# Designing a minibinder for an integron gene cassette protein

The target is a bacterial integron gene cassette protein, or possibly one domain of it.

Target sequence: MKLLDEKLISRFRQIGEQIHTKNPLILAKFYAPWNDWEWLVSEYYPEANAFYGYVIKDGRWRWSYFSLPETVGWLQIERDTQFNECFFDI

Starting binder: RSLSTLRIRNSSGLSQRLSANNLELILLLVKRKSGSEEVVSYVRSLIERAISGDTEIAISELVSAAKELSPDVDISEESFLEVLDFNGVKFSNQ

Predicted structure:
């Protein structure tokens, strides 16, 4: 399944950067079915082929940049098609 | 213009070759922490010179470069290592 479609890409562009936003809008959720890795994605940087989001990896939670081409090669990363946009609330 | 690959060394003397994508993630982190295109451009120039010279660069040199132009920037070697770790680049032995 394609992680990015035209609608999602356009939505990332419309929202733009969310630096210094207390409760940024989360536009997509990616996950790895074989383990408990999840990505709550708030920003997309197409020229750098990178995202910014709240990452759950090996029990650790943090905001980080990540690139899917370097992580997809060993993991089957999927997009949660049931996820609706929501503000990050922690 | 696109970056190529570069060897990066941590404070323990362990090295890894970073992809162009890895290097772009480093620059994004510098931008988010500093808020300054000038700081980003300076760090990028150090990376580009190391690539052109076929030399490795220490993560501590990237930290020092960012702090040279932005002394209050909240960035450390650990900041870079965490982004790299989340992206499959680890400097420790298993």

All structures here are predicted, and each substitution's effect is inferred from the modelled interface rather than measured.

## Strand 2, helix 1 and helix 4 of the binder

Does L to K at position 14 enhance predicted affinity over the starting design, our parent? No, the two are comparable. This position in binder strand 2 makes no lasting contact with the target as either leucine or lysine, so the parent stays.

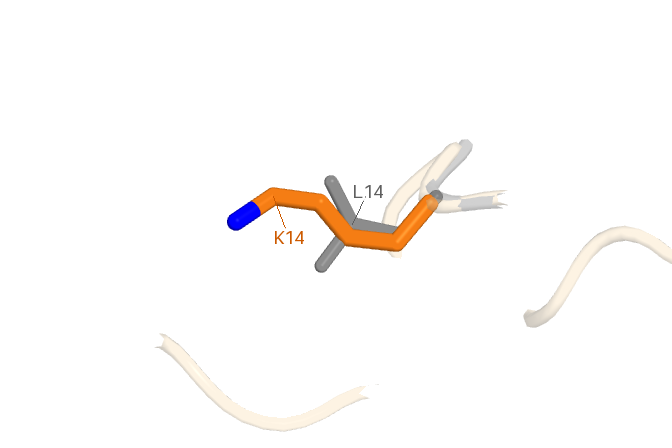
L to K at position 14, with no target residue near enough to draw; close-ups show old side chains in gray, new ones in orange and target residues in blue. These views use one predicted model apiece and draw its polar contacts as dashes; a bond that most other predictions lack is treated as absent in the text.

Is R to I at position 32 good or bad for predicted binding? Very bad. From binder helix 1, R32 lies against the target's I19, Y52 and Y65, forms a salt bridge with E43, and hydrogen-bonds to Y45 and Y65. Isoleucine lacks the reach and charge to do all this, which may be why the variant has no reliable placement. The parent keeps R32.

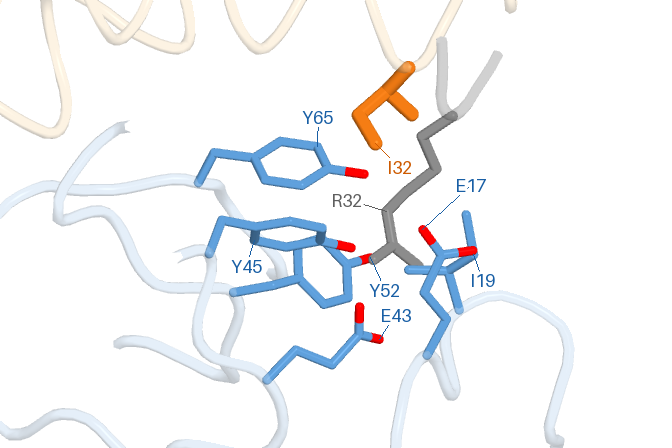
R to I at position 32, with target I19, E43, Y45, Y52 and Y65.

Does E to D at position 82 compromise predicted recognition of the target? No, it is essentially unaffected. The shorter acid in binder helix 4 still forms a salt bridge with target R62. Elsewhere, binder N22 loses its hydrogen bond to target E70 at no evident cost. E82 stays.

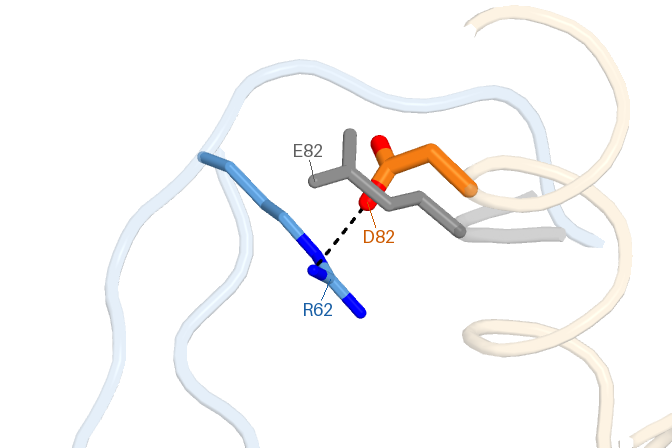
E to D at position 82, with target R62.

In this round, does N to W at position 22 help, hurt or leave predicted binding unchanged? It hurts. The helix 1 asparagine hydrogen-bonds to target E70, whereas tryptophan only rests against it, and binder K90 now sits near the like-charged target K57. Since that hydrogen bond seemed dispensable in the previous round, the bulky ring or the repulsion may matter more. N22 stays.

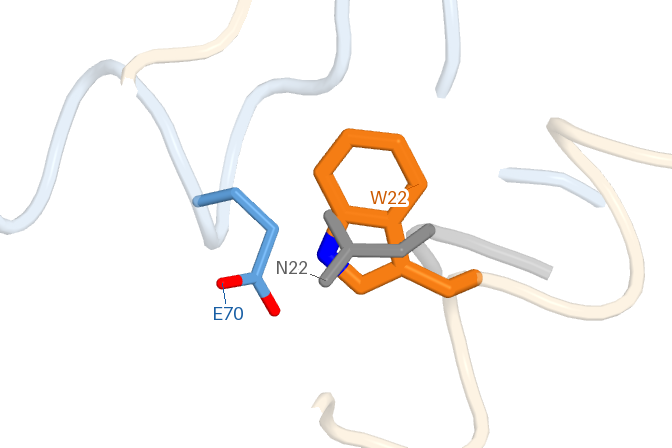
N to W at position 22, with target E70.

What affinity change is expected from R to L at position 32? A large decrease, and the substitution is dropped. Leucine suits hydrophobic surfaces but cannot reproduce arginine's bonds to the target's E43 and tyrosines. The model finds no convincing way to dock it.

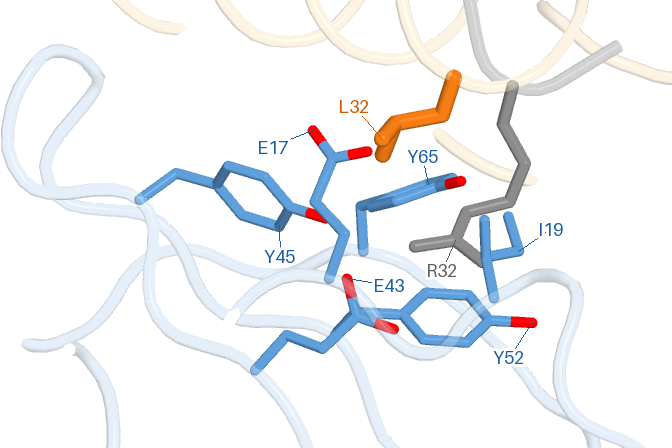
R to L at position 32, with target I19, E43, Y45, Y52 and Y65.

## Around the target's E17, E43 and R62

Does K to R at position 31, together with Y to S at position 42, improve predicted binding, or is the pair a liability? It improves binding, and this variant becomes the parent. In binder helix 1, K31 only grazes target E17, while R31 forms a salt bridge with it. Position 42, in helix 2, has no persistent target contact before or after. The bridge is a plausible cause, but neither substitution is tested alone.

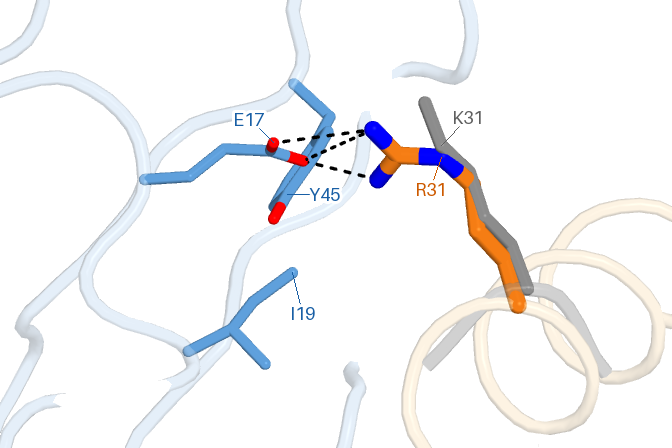
K to R at position 31, with target E17, I19 and Y45.

Does R to W at position 32 show enhanced predicted affinity over the new parent? No, it is greatly diminished, so R32 remains. A large ring might seem suited to the target's Y52 and Y65, but it has no charge for E43, and no dependable binding arrangement emerges.

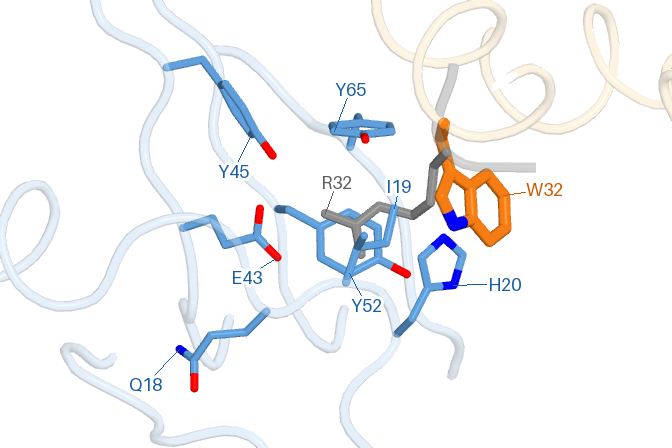
R to W at position 32, with target I19, E43, Y45, Y52 and Y65.

Is F to M at position 86 good or bad for predicted binding? Good, and the parent takes on M86. In binder helix 4, phenylalanine lies against the target's V55, K57 and R62. Methionine keeps V55 and R62 but exchanges K57 for S64. Its flexible chain may follow this strand surface better than a rigid ring does.

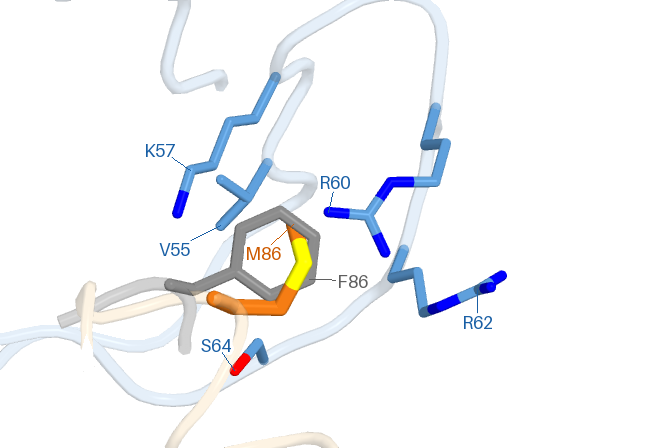
F to M at position 86, with target V55, K57, R60, R62 and S64.

Does Y in place of R at position 32 compromise predicted recognition? Yes, severely. Tyrosine still touches the target's I19 and Y65, but loses the Y52 contact, the E43 salt bridge and the Y65 hydrogen bond. New contacts from binder N21 to target E70 and binder E24 to target A48 do not compensate. Partial packing apparently cannot replace arginine, which stays.

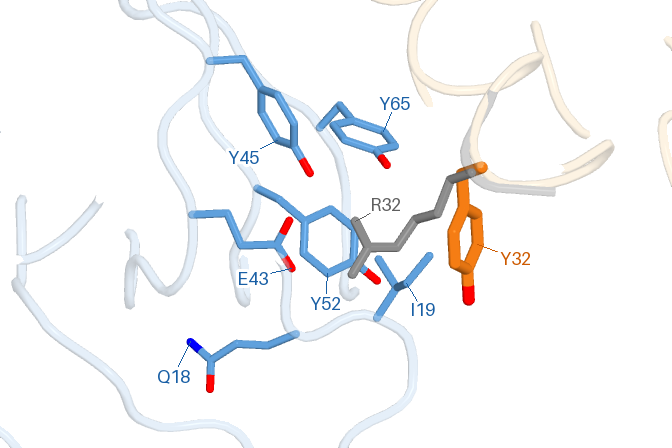
R to Y at position 32, with target I19, E43, Y45, Y52 and Y65.

## Helix 1 and binder position 83

Do N to D at position 21 and R to F at position 32 together help, hurt or leave predicted binding alone? They hurt badly, and both are dropped. Binder N21, in helix 1, only skims the target's S67 and P69, and the variant cannot be placed with confidence. Losing R32 could be enough, judging by earlier rounds, though an acid near target E70 might also contribute.

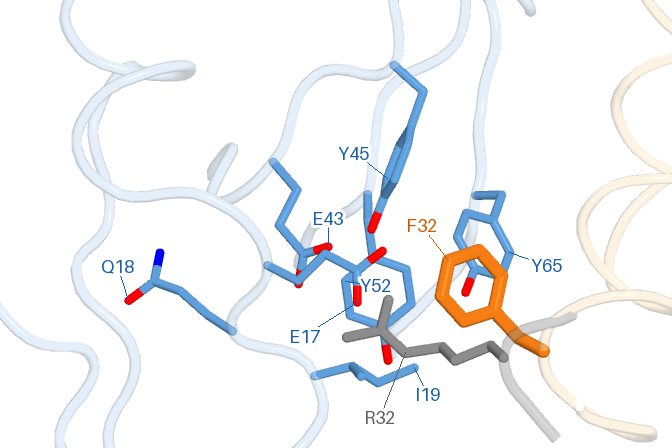
R to F at position 32, with target I19, E43, Y45, Y52 and Y65.

What affinity change is expected from N to H at position 21 with R to V at position 31? A steep decrease, with no trustworthy docking, so the parent stands. Valine cannot continue R31's salt bridge to target E17, and histidine adds bulk where N21 brushes the target's S67 and P69. Either could be responsible.

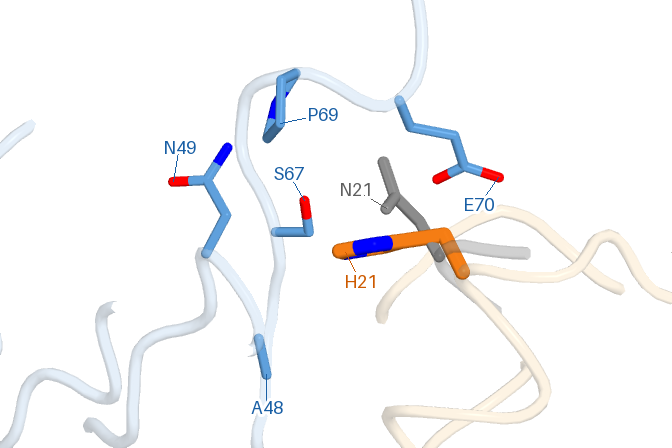
N to H at position 21, with target A48, N49, S67, P69 and E70.

Does R to K at position 31, combined with V to A at position 83, improve predicted binding, or is it a liability? It is a serious liability, and neither is kept. Lysine preserves the bridge to target E17 and adds contact with I19. In binder helix 4, alanine loses valine's light touch on the target's S64 and Y65.

The interface also rearranges. Binder L25 leaves target F66, binder L28 leaves target A48, and binder D85 loses its salt bridge to target R60. Meanwhile binder E24 meets A48, and L28 gains a backbone hydrogen bond to target Y65. A smaller residue at 83 might unsettle the packing, but the two effects cannot be separated.

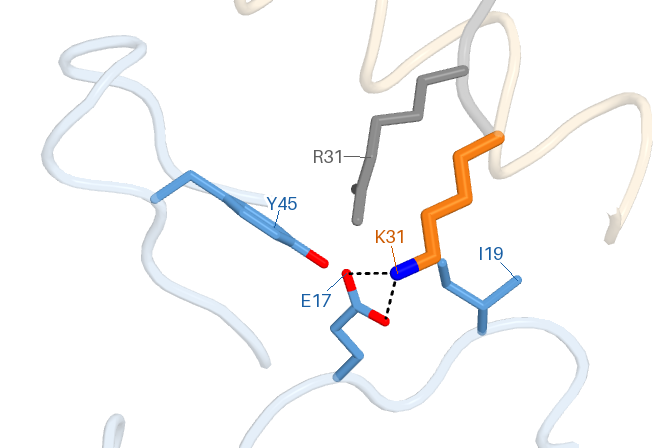
R to K at position 31, with target E17, I19 and Y45.

Does V to M at position 83 enhance predicted affinity over the parent? Yes, and M83 is carried forward. Both side chains make only glancing contact with the target's S64 and Y65, so the contacts do not explain the gain.

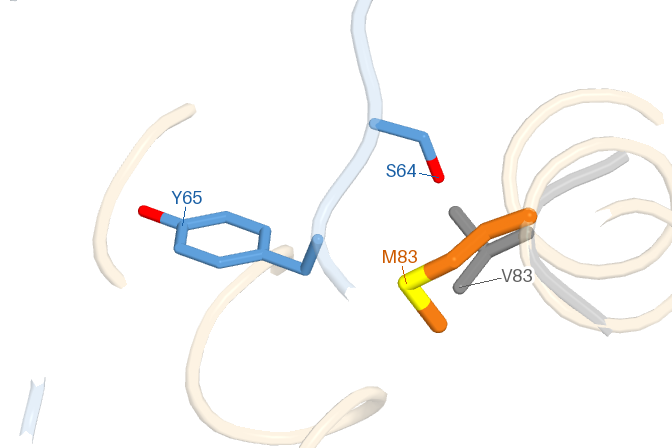
V to M at position 83, with target S64 and Y65.

Is L to I at both positions 25 and 28 good or bad for predicted binding? Very bad, so the leucines remain. From binder helix 1, L25 rests on the target's Y65 and F66, and L28 on Y45, A48 and Y65. With isoleucines, the placement becomes uncertain. Branching closer to the backbone may spoil the fit or weaken the helix, at either position or both.

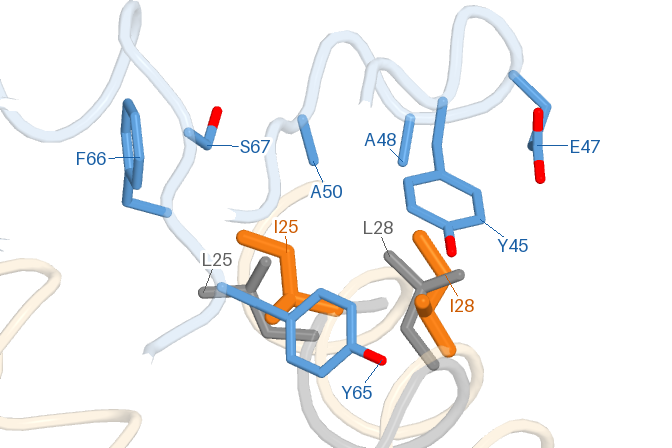
L to I at positions 25 and 28, with target Y45, A48, Y65 and F66.

## Binder helices 4 and 2

Does D to E at position 85 compromise predicted recognition? No, it is about the same, and D85 stays. The longer acid in helix 4 keeps the salt bridge to target R60. The backbone hydrogen bond to target K57 disappears, while binder N21 settles against target S67. Charge seems to matter more here than length.

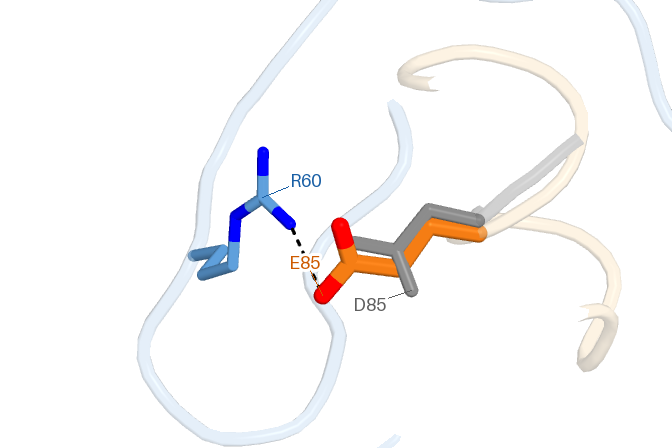
D to E at position 85, with target R60.

Does R to E at position 49 help, hurt or make no difference to predicted binding? It is neutral, and the parent is unchanged. Neither residue in binder helix 2 holds a contact with the target, which probably explains why reversing the charge is tolerated.

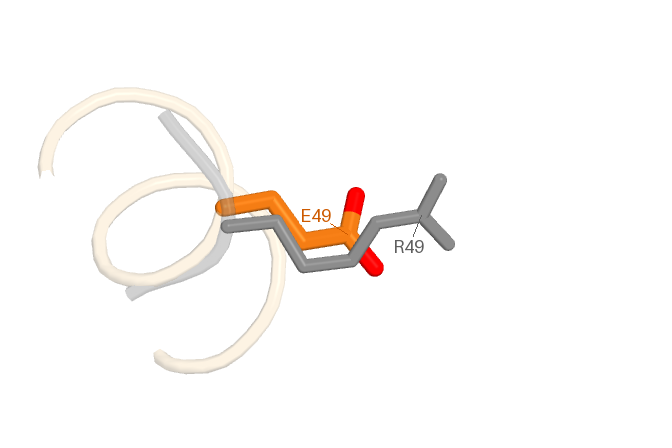
R to E at position 49, with no target residue near enough to draw.

## What this target wants from a binder

The best design carries K to R at position 31, Y to S at 42, V to M at 83 and F to M at 86. Its interface is confidently modelled, and it is predicted to bind far better than the starting design.

Final binder: RSLSTLRIRNSSGLSQRLSANNLELILLLVRRKSGSEEVVSSVRSLIERAISGDTEIAISELVSAAKELSPDVDISEESFLEMLDMNGVKFSNQ

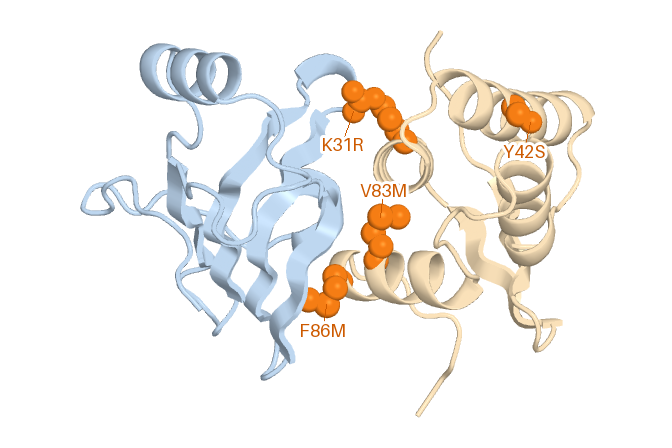
The final complex, with the target in pale blue, the binder in pale orange and side chains that differ from the start as orange spheres.

Above all, the predictions favor arginine at binder position 32, whose long chain lies against the target's I19, Y52 and Y65 while its charged tip pairs with E43. Alongside it, they favor leucines at 25 and 28 on the patch formed by the target's Y45, A48, Y65 and F66. Arginine at 31 pairs with target E17, though its benefit is seen only together with S42.

In helix 4, the predictions favor methionine at 86, against the target's V55, R62 and S64, and also at 83. Acids at 82 and 85 meet the target's R62 and R60, and either length serves. Binder S19 and N21 hydrogen-bond to target E70, and binder N87 to the backbone of target Y65 and S67, although these bonds are not tested individually.

The predictions argue against aliphatic or aromatic replacements for R32, tryptophan at 22 and paired isoleucines at 25 and 28. They also disfavor H21 with V31 and K31 with A83. Positions 14 and 49, which make no steady target contact, tolerate the charge changes tried.